Target, a response regulator from Alphaproteobacteria (possibly a single domain of it): MTDVLSGRRILVVEDESLVAMLLETVLGDMGCDVVGPVSNIGDGLSAVAGEAALDAALLDVNVAGQEVFPIAEALQARGVPFVFSTGYGESGLPEHWRGHPTVQKPFTDTAIRDALMVAMDIRTA

Starting binder, a nanobody (VHH): QLQLVESGGGLVQAGGSMRLSCAASRNIDGYVVGWHRQAPGKQRELVAKILGDVTRYADSVKGRFTISRDNTKNTVYLQMNSLKVEDTAVYYCAAVNYYDYPTYWGQGTQVTVSS

Structure prediction before any mutation:
């Protein structure tokens, strides 16, 4: 089955190893190529700087006890869309990030797909 | 609420083998299940994880340890071969999926490898 996200390169920033494996499987089932997953801010920044082709990113808001927002800023500077992943919805985001595409844990494959499509400005046919 | 119970730990000589079991209180189809270990004075580390038929291993155990599952018994196994003294730790089972967050943890089983 061909998913609308098939072939897209998605950076995943997530420090919980079992959750990262869930995300790889969900995105892989959609036909995406997962970049990473990376588990800390430094590796995330390196991936954003070093990857020639990123279509989008999925960012856990808290990574190894640090907030993900430097990676979000780097993606924004490159024009790469992204989605926040959070345990508390938008209320855990700084005011200037509120309204940005977000999925709340626990999440479904449908919620992840829909959020990525919104972030990437993809319309269904 | 998901409950996980580890068993199969104990004392084993270096070079020997041991199999750990993680019994779940209900169906774990769709869960990522992982074995972690914590040696004295060290932080807990991932050993192996499985989702469906996909398995992943820490570099320190590749080729020696095998994770597997039996969904008919709601059980995940860790087969540990060629054991080393450095494998001595409390081993924990953990599980997570889309609908059941945060990660659930078992109480642990002690593995002691003697020289």
């Amino acid at each position: 089955m061909t998913d609308v996200l098939s072939g897209r390169r998605i950076l995943v920033v997530e420090d919980e190893s079992l959750v990262a494996m869930l995300l790889e499987t969900v995105l892989g089932d959609m036909g995406c190529d997962v970049v990473g997953p990376v588990s800390n801010i430094g590796d995330g920044l390196s991936a954003v700087a070093g990857e020639a082709a990123l279509d989008a990113a999925l960012l856990d808001v808290n990574v190894a006890g640090q907030e993900v927002f430097p990676i979000a800023e780097a993606l924004q500077a490159r024009g790469v869309p992204f989605v926040f992943s959070t345990g508390y919805g938008e209320s855990g985001l700084p005011e200037h990030w509120r309204g940005h595409p977000t999925v709340q844990k626990p999440f479904t494959d449908t919620a992840i797909r829909d959020a990525l499509m919104v972030a990437m400005d993809i319309r269904t046919a | 609420q998901l409950q996980l119970v580890e068993s199969g730990g104990g004392l084993v000589q270096a070079g020997g083998s041991m199999r750990l079991s993680c019994a779940a209180s209900r169906n774990i189809d769709g869960y990522v299940v992982g074995w972690h270990r914590q040696a004295p004075g060290k932080q807990r580390e991932l050993v192996a994880k499985i989702l469906g038929d996909v398995t992943r291993y820490a570099d320190s155990v590749k080729g020696r340890f095998t994770i597997s599952r039996d969904n008919t018994k709601n059980t995940v196994y860790l087969q540990m071969n060629s054991l080393k003294v450095e494998d001595t730790a409390v081993y924990y089972c953990a599980a997570v999926n889309y609908y059941d967050y945060p990660t659930y943890w078992g109480q642990g089983t002690q593995v002691t490898v003697s020289s």

The site on the target combined a largely hydrophobic helical stretch (S17, L18, V19, M21, L22, L23, T25, V26) and the preceding loop residue E16 with a second loop (K105, P106, F107, T108) and the helical residues D109 and I112. Numbering runs sequentially along each chain and follows no antibody scheme. Nothing was measured at the bench: every structure and every effect came from computational prediction.

## Step 1: position 98

The first change was Y to S at position 98, in the binder's CDR3. The starting design had no reliable placement on the target, so Y98 had no assignable partners. The change was predicted to be harmful. The variant could not be placed either, leaving no contacts to explain the result.

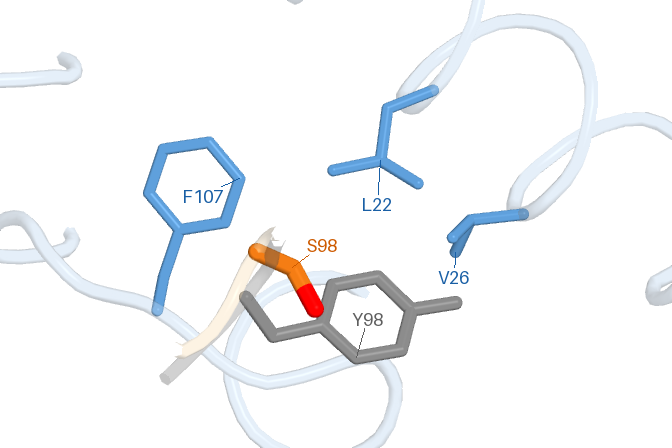
Y to S at binder position 98 near target L22, V26 and F107, with the old side chain gray, the new one orange and target residues blue. Dashes in these pictures mark polar contacts in a single prediction; the text follows the consensus of the predictions, so the two can differ.

## Step 2: position 101

Y to F at position 101 removed a hydroxyl from another CDR3 tyrosine whose partners were unknown. This too was predicted to be harmful, and the starting design remained the running best. Where F101 might sit on the target was unresolved.

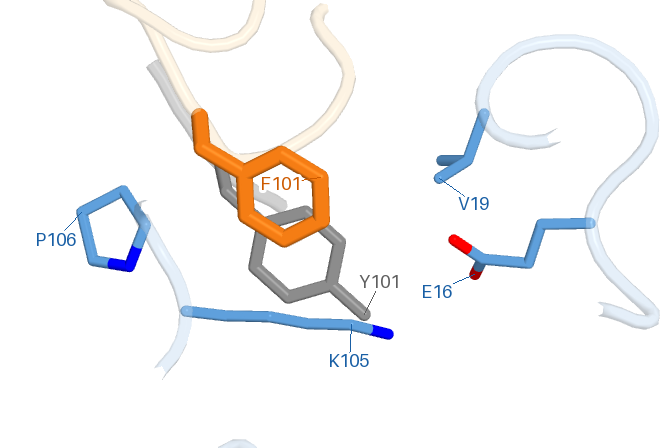
Y to F at binder position 101, with target E16, V19, K105 and P106.

## Step 3: positions 51 and 101

L to F at position 51, in CDR2, came with Y to M at position 101. Neither old residue had defined contacts. Together they were predicted to be harmful. The binder still lacked a dependable orientation, and the two effects could not be separated.

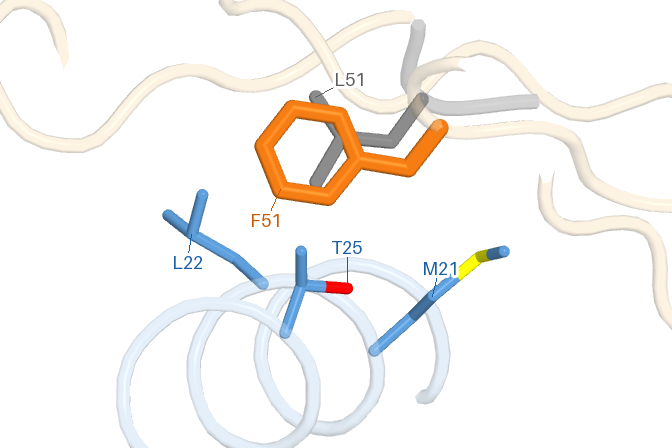
L to F at binder position 51, with target M21, L22 and T25.

## Step 4: positions 56 and 101

R to Y at position 56 removed a positive charge from CDR2, alongside Y to F at position 101. The old residues again had no known partners. Relative to the starting design, the pair was predicted to be harmful. No trustworthy interface emerged to suggest why.

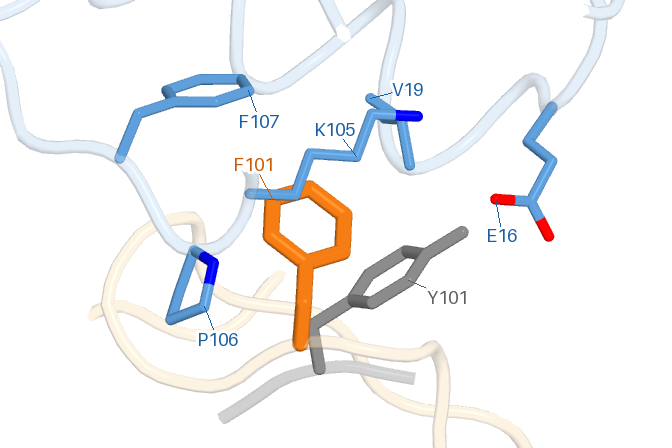
Y to F at binder position 101, with target E16, V19, K105, P106 and F107.

## Step 5: positions 99 and 102

Y to D at position 99 and P to I at position 102 replaced two CDR3 residues with no established contacts. The combination was predicted to be very helpful and became the running best.

The binder now had a defined position in the model. Its I102 rested against target P106, while D99 only grazed target F107 and T108. Between them, binder D100 made a backbone hydrogen bond with target F107, and binder Y101 lay among hydrophobic side chains. Replacing proline may have freed the loop to take this shape, although neither change was tested alone.

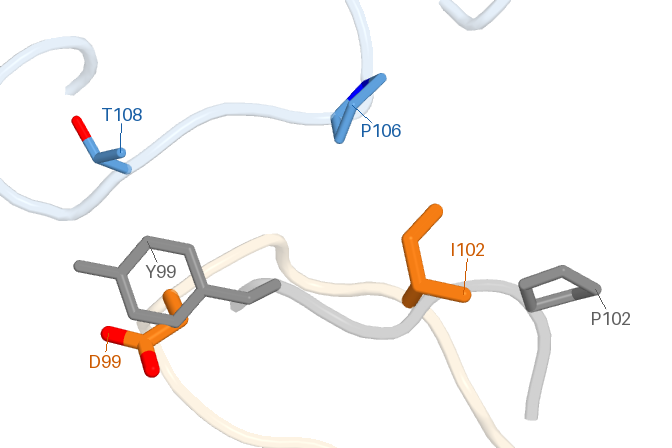
Y to D at binder position 99 and P to I at 102, with target P106 and T108.

## Step 6: positions 101 and 102

Y to L at position 101 was paired with I to L at position 102. Y101 had nestled among target L22, L23, F107 and I112 and hydrogen-bonded to D109, while I102 had touched P106. The double change was predicted to be very harmful. The binder lost its defined placement. Leucine may have been too short to replace the ring at 101, or a poor match for isoleucine's shape at 102, or both.

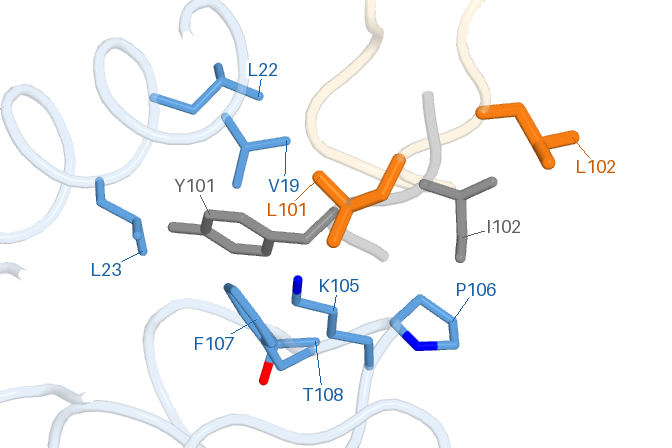
Y to L at binder position 101 and I to L at 102, with target V19, L22, L23 and K105 through T108.

## Step 7: positions 100 and 103

This step made D to Y at position 100 and T to K at position 103, both in CDR3. D100 had bonded backbone to backbone with target F107, and T103 had hydrogen-bonded to target E16. The pair was predicted to be harmful and was not kept.

Y100 leaned on target P106, and K103 lay against E16 and formed a salt bridge with it. Binder Y101 gained contact with target V19, while binder V96 lost target L22. The new interactions apparently did not repay the loss of the backbone bond and that packing.

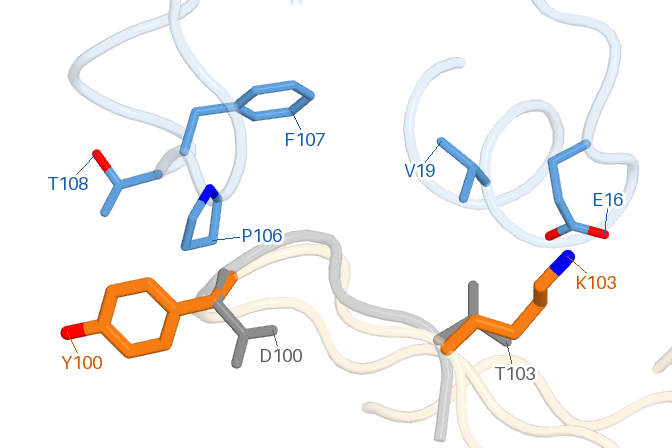
D to Y at binder position 100 and T to K at 103, with target E16, V19, P106, F107 and T108.

## Step 8: position 100

D to V at position 100 altered only the residue whose backbone paired with target F107. By itself, it was predicted to be harmful. V100 merely brushed target P106, and the backbone bond was gone. Binder Y101 traded target L23 and I112 for V19 and K105, and binder T103 lost its bond to E16. A side chain can influence a bond it does not make, and aspartate probably supported a loop shape that kept its neighbors aligned.

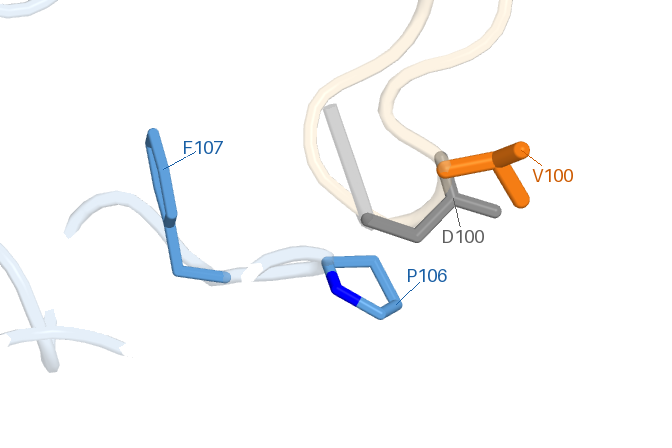
D to V at binder position 100, with target P106 and F107.

## Step 9: positions 49 and 102

K to Y at position 49, in CDR2, accompanied I to W at position 102. K49 had hydrogen-bonded to both the side chain and backbone of target S17 and had lain along L18 and M21. I102 had contacted target P106. These changes were predicted to be strongly harmful, and the complex could no longer be modelled reliably. Tyrosine may have failed to reproduce lysine's flexible stem and polar tip, or either new ring may have crowded the interface.

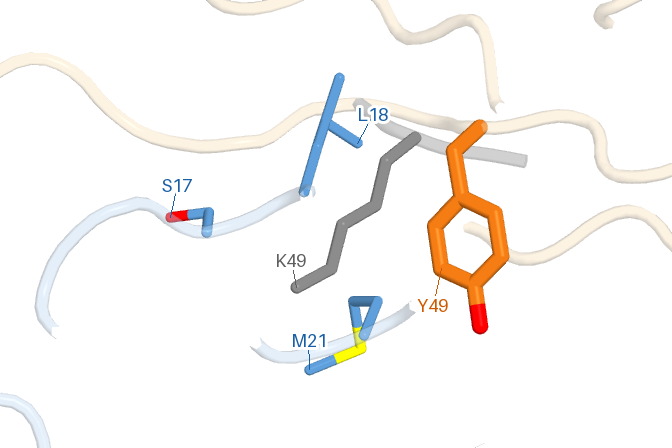
K to Y at binder position 49, with target S17, L18 and M21.

## Step 10: position 101

Y to W at position 101 enlarged the ring that sat among target L22, L23, F107 and I112 and bonded to D109. The change was predicted to be harmless but brought no clear gain, so the running best kept tyrosine.

W101 retained those hydrophobic partners and also reached target V19 and V26. It hydrogen-bonded to the backbone of F107 in place of D109, while binder D100 lost its own bond to F107. The wider packing and the lost backbone pairing may have roughly cancelled.

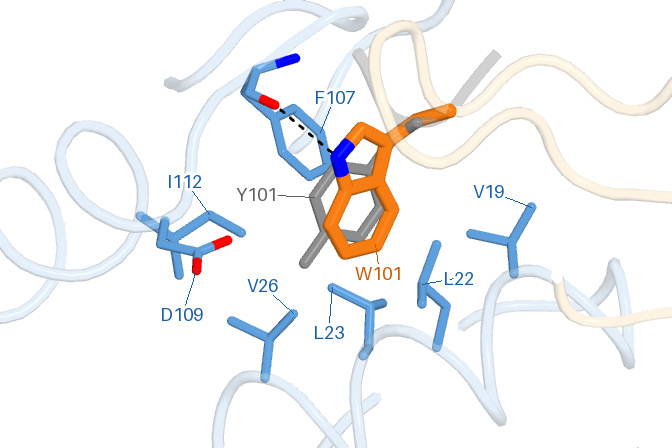
Y to W at binder position 101, with target V19, L22, L23, V26, F107, D109 and I112.

## Step 11: positions 32 and 100

V to W at position 32, in CDR1, was combined with D to W at position 100. V32 had fitted against target L18, M21 and L22, and D100 had supplied the backbone link to F107. The result was predicted to be very harmful, with no credible binding arrangement left. Tryptophan may have been too large for the space against the helix, though replacing D100, already costly in step 8, could also have contributed.

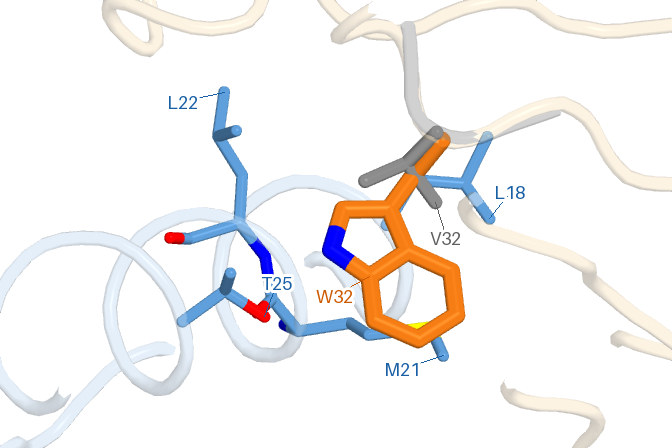
V to W at binder position 32, with the variant laid onto the earlier design's pose beside target L18, M21, L22 and T25.

## Step 12: position 103

T to W at position 103 replaced the small polar residue that hydrogen-bonded to target E16. This single change was predicted to be severely harmful. The binder's position became uncertain, so no new contacts could be read. The indole presumably could neither fit where threonine had nor reproduce its bond.

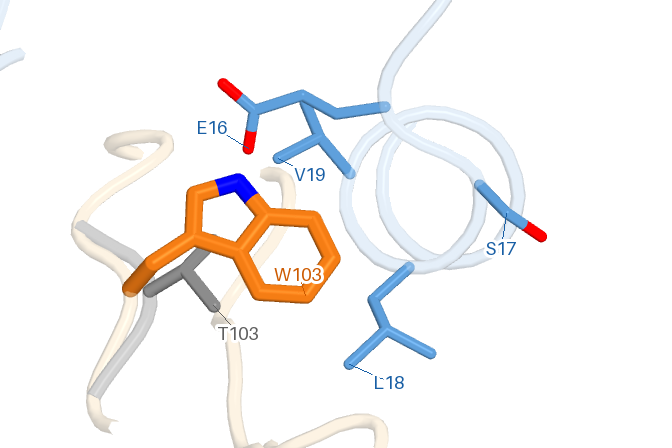
T to W at binder position 103, with the variant overlaid on the earlier design's pose beside target E16, S17, L18 and V19.

## Step 13: position 96

V to L at position 96 lengthened a CDR3 side chain seated against target L18, V19 and L22. Although chemically conservative, the change was predicted to be very harmful. The variant had no settled placement, which suggested that valine had filled a snug space with little room for an extra carbon or different branching.

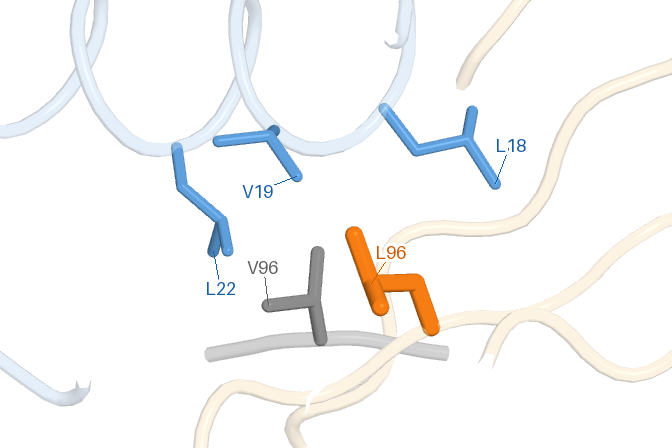
V to L at binder position 96, with target L18, V19 and L22.

## Step 14: position 101

Y to F at position 101 was tried again, now in the design carrying D99 and I102. Here Y101 had contacted target L22, L23, F107 and I112 and hydrogen-bonded to D109. This time the change was predicted to be helpful, and it entered the running best.

F101 kept the hydrophobic contacts, added target T108 and gave up the bond to D109. Binder Y98 gained a backbone-to-backbone bond with D109, and binder I102 reached target K105. Losing the hydroxyl may have let the loop settle more closely. The opposite outcome in step 2 suggested that this benefit depended on the changes at 99 and 102.

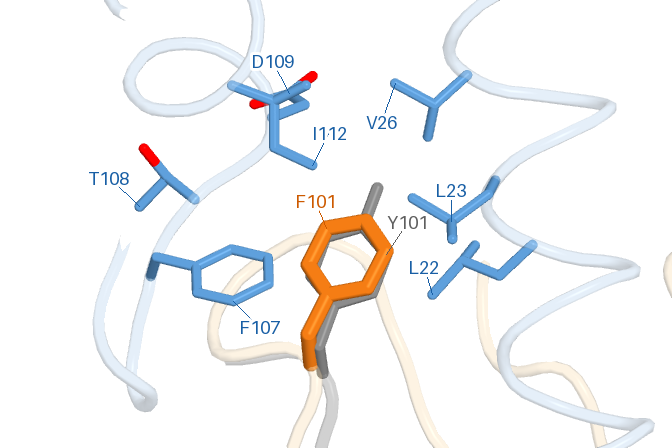
Y to F at binder position 101, with target L22, L23, V26, F107, T108, D109 and I112.

## Step 15: position 98

Y to S at position 98 was also repeated. Y98 now lay against target D109 and shared a backbone hydrogen bond with it. In this setting serine was predicted to be helpful, and it was carried forward.

S98 preserved both interactions, so the contacts did not explain the gain. A small polar side chain may have suited a position that worked largely through its backbone, a role for which there had been no evidence in step 1.

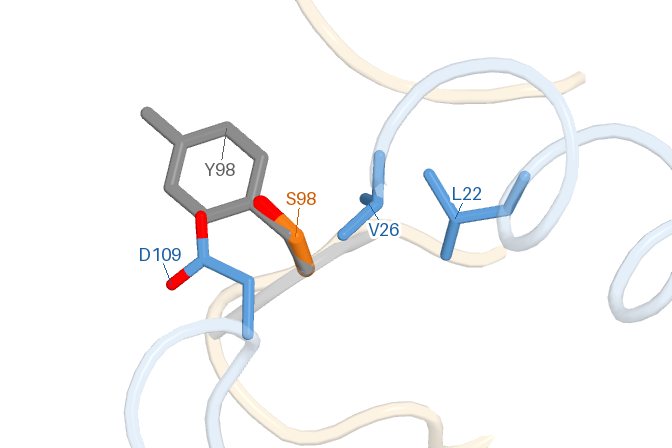
Y to S at binder position 98, with target L22, V26 and D109.

## Step 16: position 98

S to I at position 98 put a branched hydrophobic residue where serine had touched target D109 and paired with its backbone. The change was predicted to be very harmful, and serine stayed. I98 contacted target V26 and D109, but the backbone bond disappeared. Because the larger tyrosine had allowed that bond, branching close to the backbone was a likelier cause than size alone.

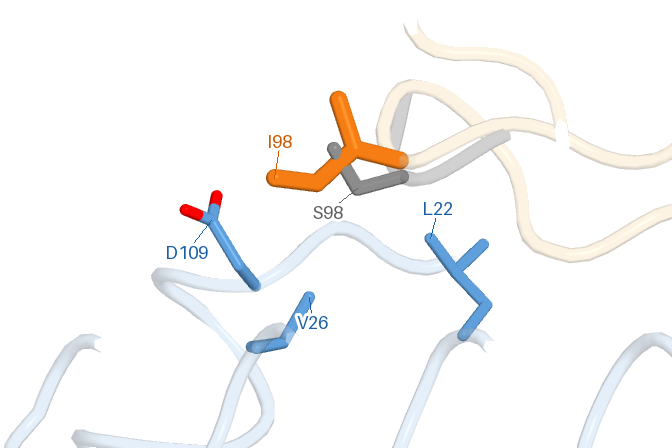
S to I at binder position 98, with target L22, V26 and D109.

## The resulting design

The best design overall came from step 15: QLQLVESGGGLVQAGGSMRLSCAASRNIDGYVVGWHRQAPGKQRELVAKILGDVTRYADSVKGRFTISRDNTKNTVYLQMNSLKVEDTAVYYCAAVNSDDFITYWGQGTQVTVSS

It carried Y to S at position 98, Y to D at 99, Y to F at 101 and P to I at 102, all in CDR3. Together these were predicted to be very helpful relative to the start, and the interface was modelled with confidence.

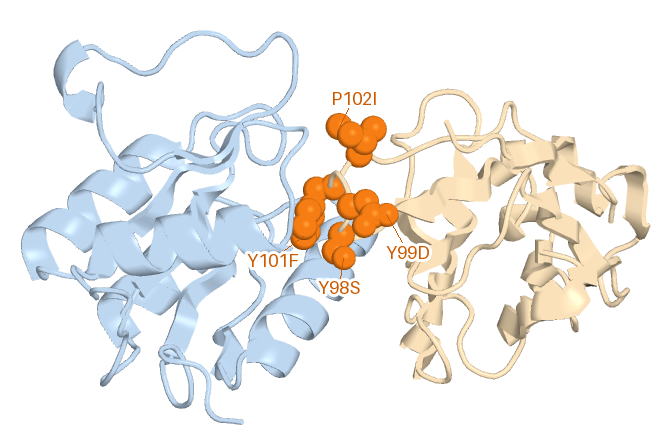
The whole final complex, with the target pale blue, the binder pale orange and the side chains that differ from the start as orange spheres.

## What this target wanted from a binder

Against the target's hydrophobic helix, the predictions favored compact nonpolar side chains: binder V32 on L18, M21 and L22, and binder V96 on L18, V19 and L22. Binder L51 and V54 covered target M21, with L51 also reaching T25, while framework H36 and L46 met target L18 and S17, respectively. At the polar edge, the best design kept the long, flexible K49 bonded to target S17 and the small T103 bonded to target E16.

Along target K105 to D109, the predictions favored a CDR3 able to pair backbones, with a small serine at 98 opposite D109 and aspartate at 100 opposite F107. Position 101 was best served by an aromatic ring, preferably phenylalanine, among target L22, L23, F107 and I112, with the aliphatic I102 against target K105 and P106. The preferences at 98 and 101 appeared only after D99 and I102 had arrived together.

The predictions argued against extra bulk at 96 or 103 and against the beta-branched residues tried at 98 and 100. Less certainly, since these came in paired changes, they also disfavored large rings at 32, 49 and 102. No variant that gained side-chain contacts while losing a backbone hydrogen bond was predicted to be an improvement.